# Minibinder design against an archaeal thioredoxin

The binder covered a patch of loops and helix edges on thioredoxin from a Euryarchaeota archaeon, where exposed hydrophobic side chains and backbone lay among mostly positive charges. Structures and outcomes here were computed rather than measured, so every effect on binding is a prediction.

Target sequence: MKVEIYHSPRCPDCIRAKPILERVLAQYNLEFEYVNVIENRDRAKEAGILRVPTVVIDGKIALVEHFSETELRKEIESRGAKFIS

Starting binder sequence: NQREKELLEALEDLAIDLSGAGAPRKGDAVADAYEAYKAGDISVEAVKAEFRKDFNSAEEFLEEVEEDYKEHREYYSDYFEEILKKVRELLNQ

A model of the two together, with the target as the first chain:
Amino acid sequence: MKVEIYHSPRCPDCIRAKPILERVLAQYNLEFEYVNVIENRDRAKEAGILRVPTVVIDGKIALVEHFSETELRKEIESRGAKFIS
Amino acid sequence: NQREKELLEALEDLAIDLSGAGAPRKGDAVADAYEAYKAGDISVEAVKAEFRKDFNSAEEFLEEVEEDYKEHREYYSDYFEEILKKVRELLNQ
């Protein structure tokens, strides 16, 4: 499972989402990559990103902008990841 | 056609820049216009209509975008002025 988080460090929604993303992904022992959309415009366009934060799992957009911790866990578990904490 | 491709690209760039700069309401309006235009159901007038949902006119929307840019330049890409200019140009043809 490859997790990419398209974001901007200046985006308030991204700033609020970071601690939730980091905590939950660690609870499932998932590695992830931050992709700054301002610095990686072409990569963001190739992935179809129009809004941040956007969570991409195995190359497919899974969650966009305003998502809860519950929604994040659901997307992760639906792809076979197991809670370890 | 070429004009349609250029407008799609400019809207995509604008949506990414607004979202990344922390202006998600404006970014969402542009993203909605992009998605509607890409679906083929939509003219330049319908892009303008998406911009008008929360503003008195498409031009007022773009003026608000430009004002936010001027107040928060450090949040926007170096290409923002060119992107905004292109969107205005394509919507006025």

Initially, the binder's first helix lay along target V37, R41, K45 and L50, while its second helix met target L50 and R51. Each candidate was built on and compared with the template, meaning the best design up to that point.

## 1. Positions 17, 20 and 28

The candidate combined D to E at position 17, G to A at position 20 and D to R at position 28, and ranked level with the template. Binder E17 lost the salt bridge to target R41, while A20 added packing against target I38. Binder R28 traded a salt bridge with target R51 for one with target E65. Gains and losses may have cancelled, and the template stayed.

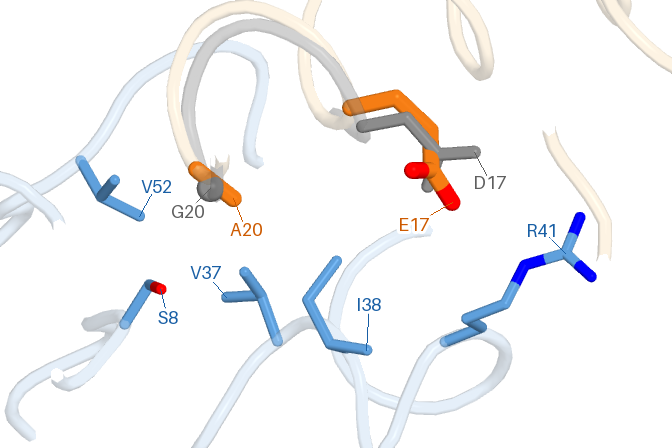
G to A at position 20 and D to E at position 17 near target S8, I38 and R41, with old side chains gray, new ones orange and target residues blue. These views use one predicted model apiece and draw its polar contacts as dashes; the text goes by what most predictions agree on, which may be fewer bonds.

## 2. Position 28

D to R at position 28, on its own, left the ranking essentially unchanged. Aspartate had paired with target R51 while sitting near the like charge of target E65, and arginine reversed that arrangement. Binder D32 and E35 also lost their salt bridges to R51. Either charge apparently brought both attraction and repulsion, and the substitution was not kept.

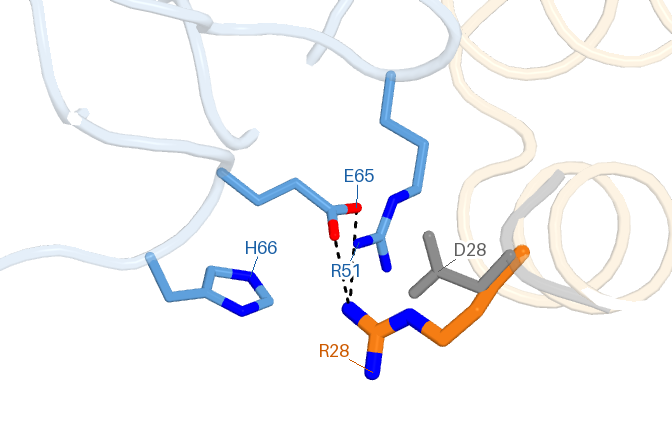
D to R at position 28 with target R51, E65 and H66.

## 3. Positions 12, 20 and 28

With E to M at position 12, G to A at position 20 and D to R at position 28, the candidate outperformed the template in silico. In the first helix, binder M12 kept the contacts with target K45 and L50 and also reached G48, a stretch that plausibly suited a flexible nonpolar chain. Binder A20 packed against target I38, R28 lay against target R51 and paired with E65, and binder E9 gained a salt bridge to target K45.

Methionine was the only ingredient absent from the earlier ties, but it was never tested alone. All three substitutions entered the template.

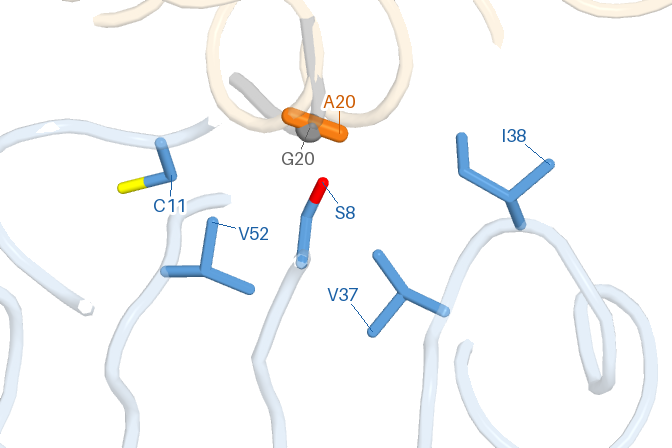
G to A at position 20 with target S8, V37 and I38.

## 4. Position 16

I to V at position 16 made no appreciable difference in silico. The shorter side chain still touched target V37 and L50 but no longer R41 or I49. A new hydrogen bond between its backbone and that of L50 may have compensated. The template retained isoleucine.

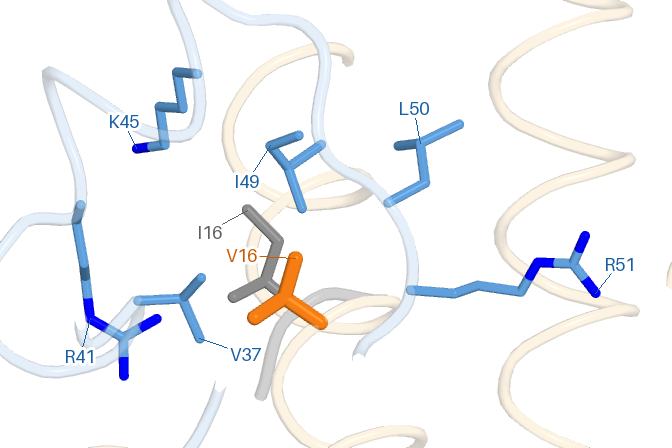
I to V at position 16 with target V37, R41, I49 and L50.

## 5. Positions 15, 28 and 75

A to V at position 15, R to Y at position 28 and Y to N at position 75 gave a candidate expected to be a much weaker binder. Binder Y28 replaced the salt bridge to target E65 with packing and a hydrogen bond. Binder V15 and N75 only grazed target L50 and R10, respectively, like their predecessors. Elsewhere, binder D13 lost its salt bridge to target R41, and binder S19 and A31 came away from target R51. The branched valine may have crowded the interface, but blame could not be assigned, and the set was dropped.

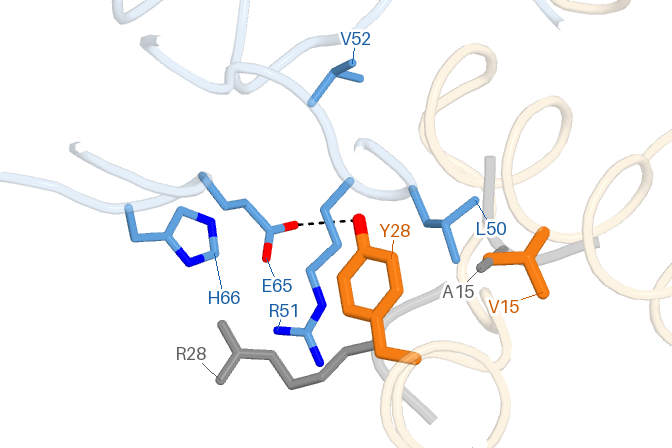
R to Y at position 28 and A to V at position 15 with target L50, R51 and E65.

## 6. Positions 17, 24 and 35

This candidate carried D to Y at position 17, P to R at position 24 and E to W at position 35, and it ranked worse. Binder Y17 exchanged the salt bridge to target R41 for packing on I38 and R41. At the start of the second helix, R24 paired with target D13 and hydrogen-bonded to H66, but approached the positive target R16. Binder W35 touched target L50, as glutamate had. Repulsion or the loss of proline's rigidity may have outweighed the new contacts, and nothing was carried forward.

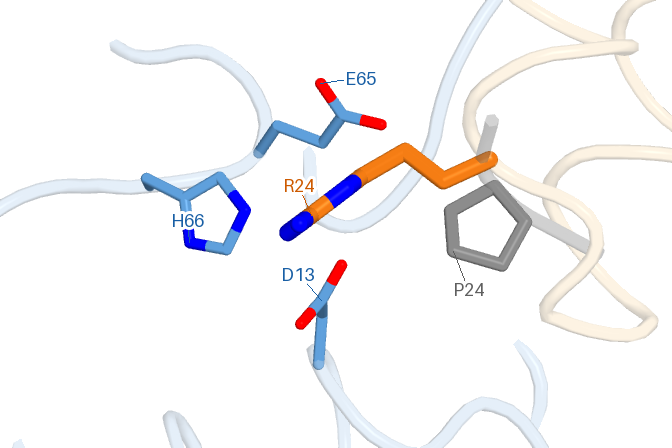
P to R at position 24 with target D13, E65 and H66.

## 7. Positions 17, 31 and 35

The ranking held steady after D to E at position 17, A to S at position 31 and E to H at position 35. Binder S31 and H35 preserved the existing packing around target L50 and R51. Binder E17 again gave up the salt bridge to target R41, suggesting that this pairing was dispensable. The template was unchanged.

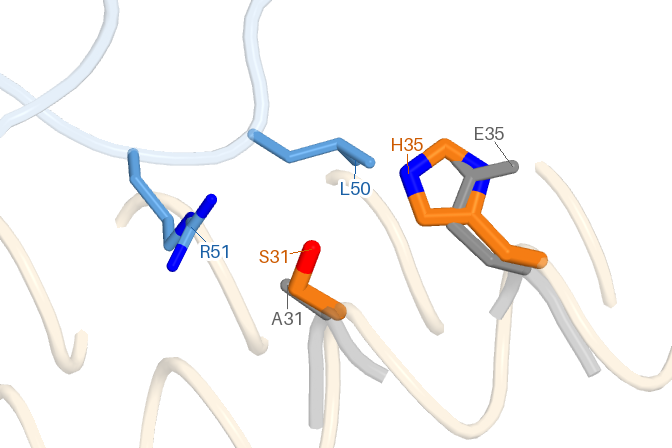
A to S at position 31 and E to H at position 35 with target L50 and R51.

## 8. Positions 19, 22 and 35

Together, S to R at position 19, G to S at position 22 and E to L at position 35 underperformed badly in silico. The binder could not be placed reliably, so its new contacts were unknown. Binder S19 had rested against target R51 and hydrogen-bonded to the backbone of V52, a site where a long, positive arginine may not have fitted. Losing the loop glycine could also have mattered. All three were discarded.

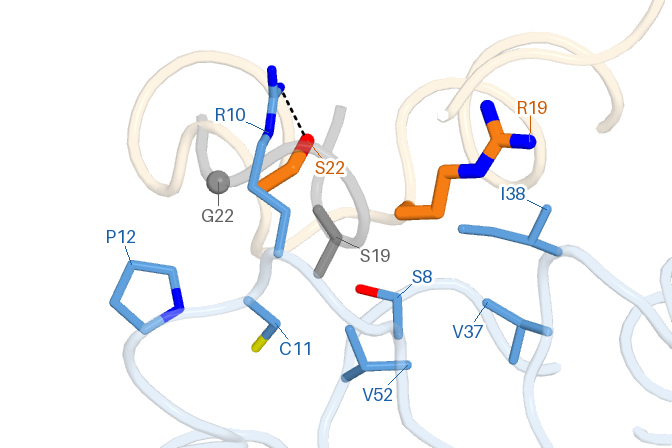
S to R at position 19 and G to S at position 22 with target S8, P12 and V52.

## 9. Positions 15, 27 and 31

A to S at position 15, G to A at position 27 and A to S at position 31 produced a candidate expected to be a stronger binder. Where alanine had only brushed target L50, binder S15 hydrogen-bonded to its backbone. Binder A27 met target R51, which glycine had not steadily reached, and S31 added a hydrogen bond to R51. These small additions seemed to fill out a close fit, although none was tested separately. The candidate became the template.

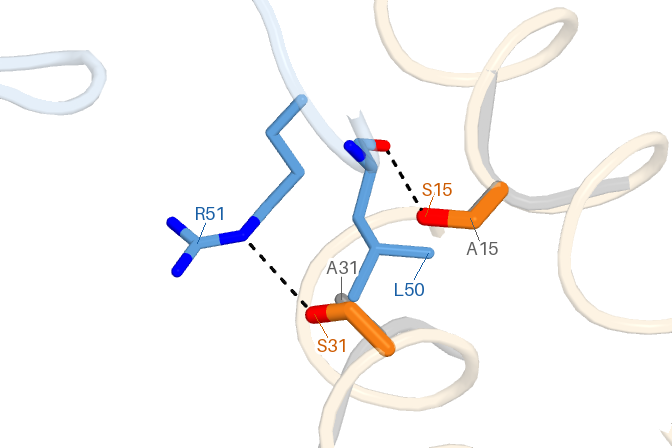
A to S at positions 31 and 15 with target L50 and R51.

## 10. Position 15

S to Y at position 15 ranked far worse. The ring packed against target L50 and R51, and the hydrogen bond moved from the backbone of L50 to that of V52. Binder I16 shifted from target I49 and L50 toward I38 and K45, suggesting that the added bulk displaced the first helix. Serine stayed.

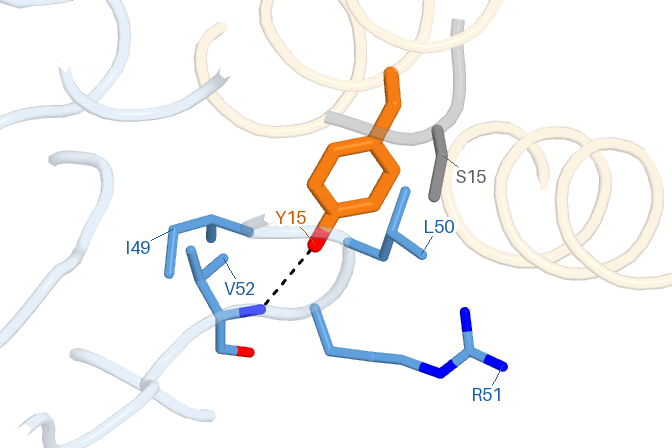
S to Y at position 15 with target L50, R51 and V52.

## 11. Position 82

E to G at position 82 performed about as well as the template in silico and was not adopted. Neither residue at this site in the binder's fifth helix made lasting contact with the target, consistent with the lack of effect.

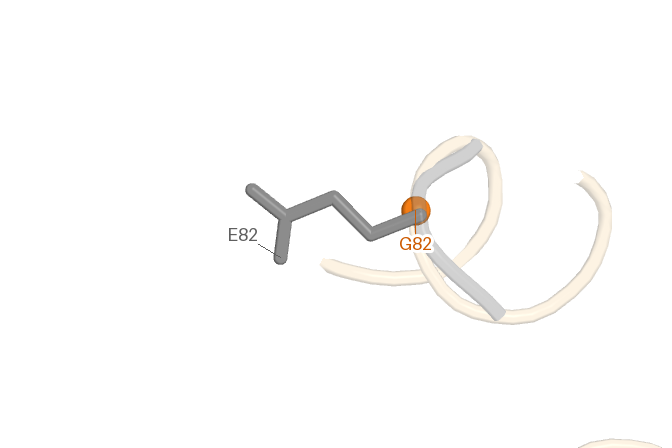
E to G at position 82, with no target residue close enough to be drawn.

## 12. Position 28

With R to I at position 28, the candidate tied with the template. Isoleucine kept the packing against target R51 while removing both the repulsion from R51 and the salt bridge to target E65. Charge here again appeared to offer little net benefit. Arginine remained.

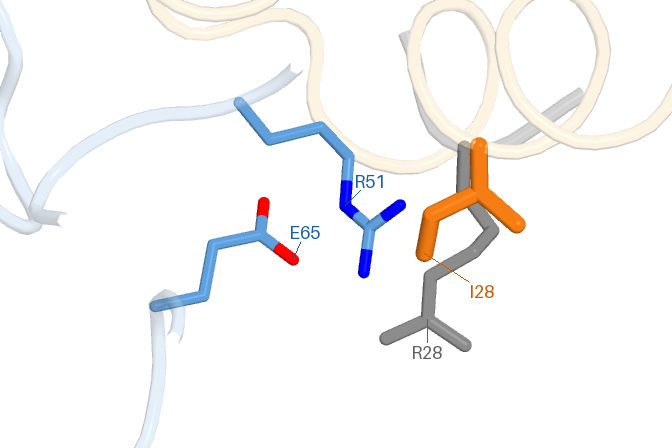
R to I at position 28 with target R51 and E65.

## 13. Position 27

A to E at position 27 underperformed in silico. Glutamate formed a salt bridge with target R51 but also approached the negative target E65. Binder S31 lost its packing on R51, and binder I16 lost target R41 and I49. Repulsion and disturbed packing probably cost more than the new pairing supplied, and alanine was retained.

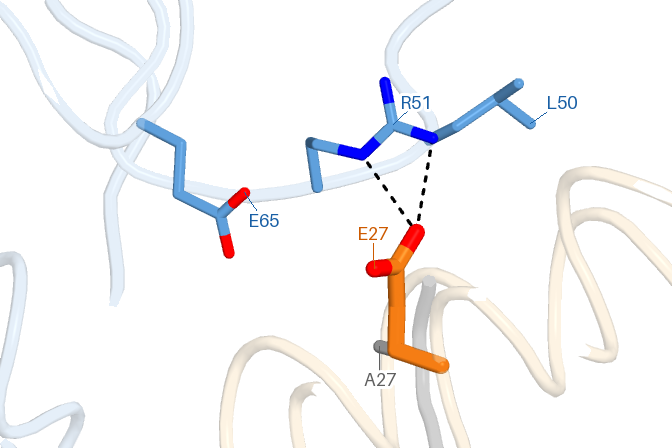
A to E at position 27 with target L50, R51 and E65.

## 14. Position 15

The candidate with S to L at position 15 was expected to be a far weaker binder. Leucine packed against target L50 and R51 but could not replace serine's hydrogen bond, and binder M12, I16 and A27 each lost some contact. Since alanine had been tolerated without that bond, size seemed the likelier problem, consistent with the tyrosine and valine candidates. The template kept serine.

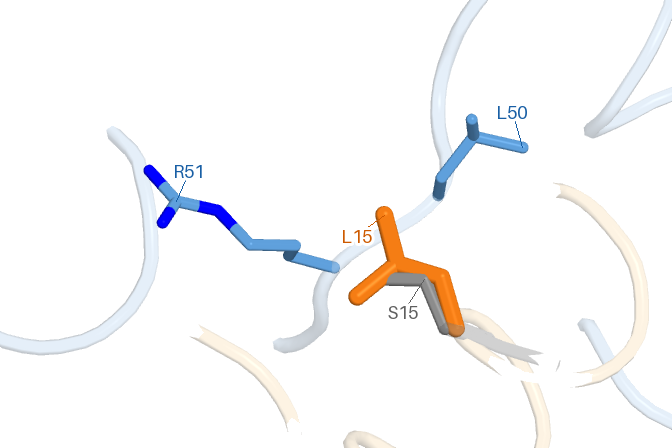
S to L at position 15 with target L50 and R51.

## 15. Positions 20, 24 and 27

Combining A to Y at position 20, P to N at position 24 and A to Q at position 27 ranked much worse. Binder Y20 still touched target I38 and made a backbone hydrogen bond to S8, while N24 remained peripheral. Binder Q27 traded packing on target R51 for a hydrogen bond to the backbone of L50. Binder M12, I16 and S19 all lost contacts, perhaps because larger side chains disturbed the fit. None of the substitutions was kept.

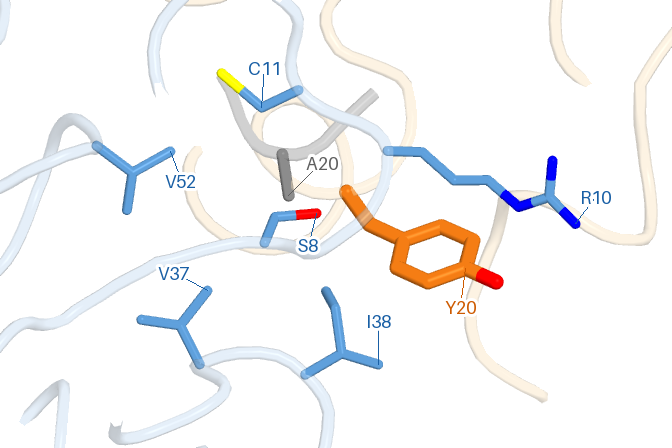
A to Y at position 20 with target S8, V37 and I38.

## 16. Position 42

I to Y at position 42 ranked better and entered the template. Neither side chain at this binder loop position touched the target consistently, so the contacts did not explain the gain.

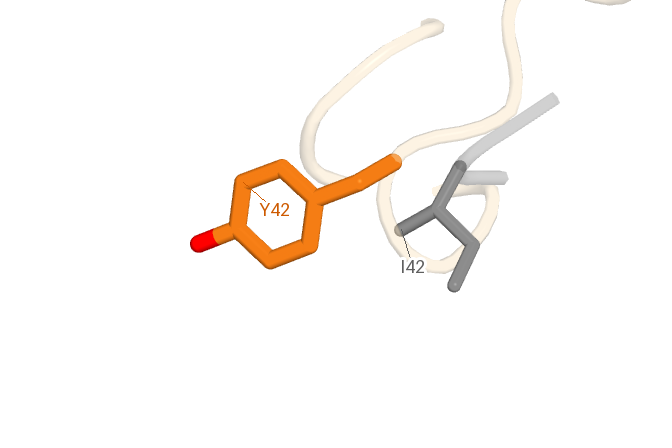
I to Y at position 42, with no target residue near enough to be shown.

## Final design and target preferences

Candidate 16 was the best overall, ranking far better than the start, with a confidently predicted interface. It carried M12, S15, A20, A27, R28, S31 and Y42.

Final binder sequence: NQREKELLEALMDLSIDLSAAGAPRKARAVSDAYEAYKAGDYSVEAVKAEFRKDFNSAEEFLEEVEEDYKEHREYYSDYFEEILKKVRELLNQ

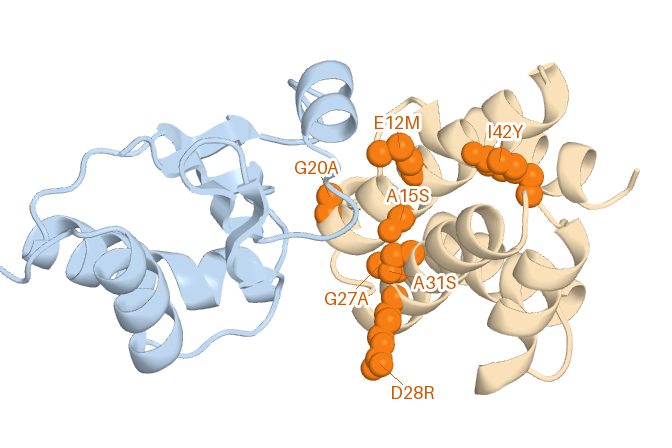
The final complex, with the target pale blue, the binder pale orange and side chains that differ from the start as orange spheres.

The predictions favored a close fit around target L50 and R51. Nonpolar binder M12 and I16 (or valine at 16), together with Y34, packed around L50, while small serines at positions 15, 19 and 31 hydrogen-bonded to the L50 backbone, the V52 backbone and R51, respectively. Alanines at binder positions 20 and 27 rested against target I38 and R51. Acidic binder E9, D13 and D17 complemented target K45 and R41, although the D17 pairing appeared optional. Position 28 accepted aspartate, arginine or isoleucine.

The predictions most clearly disfavored bulk at binder position 15, and also disfavored glutamate at position 27, between target R51 and E65. Large residues at positions 19 and 20 and replacements for binder P24 also looked risky, though these were tested only in combinations.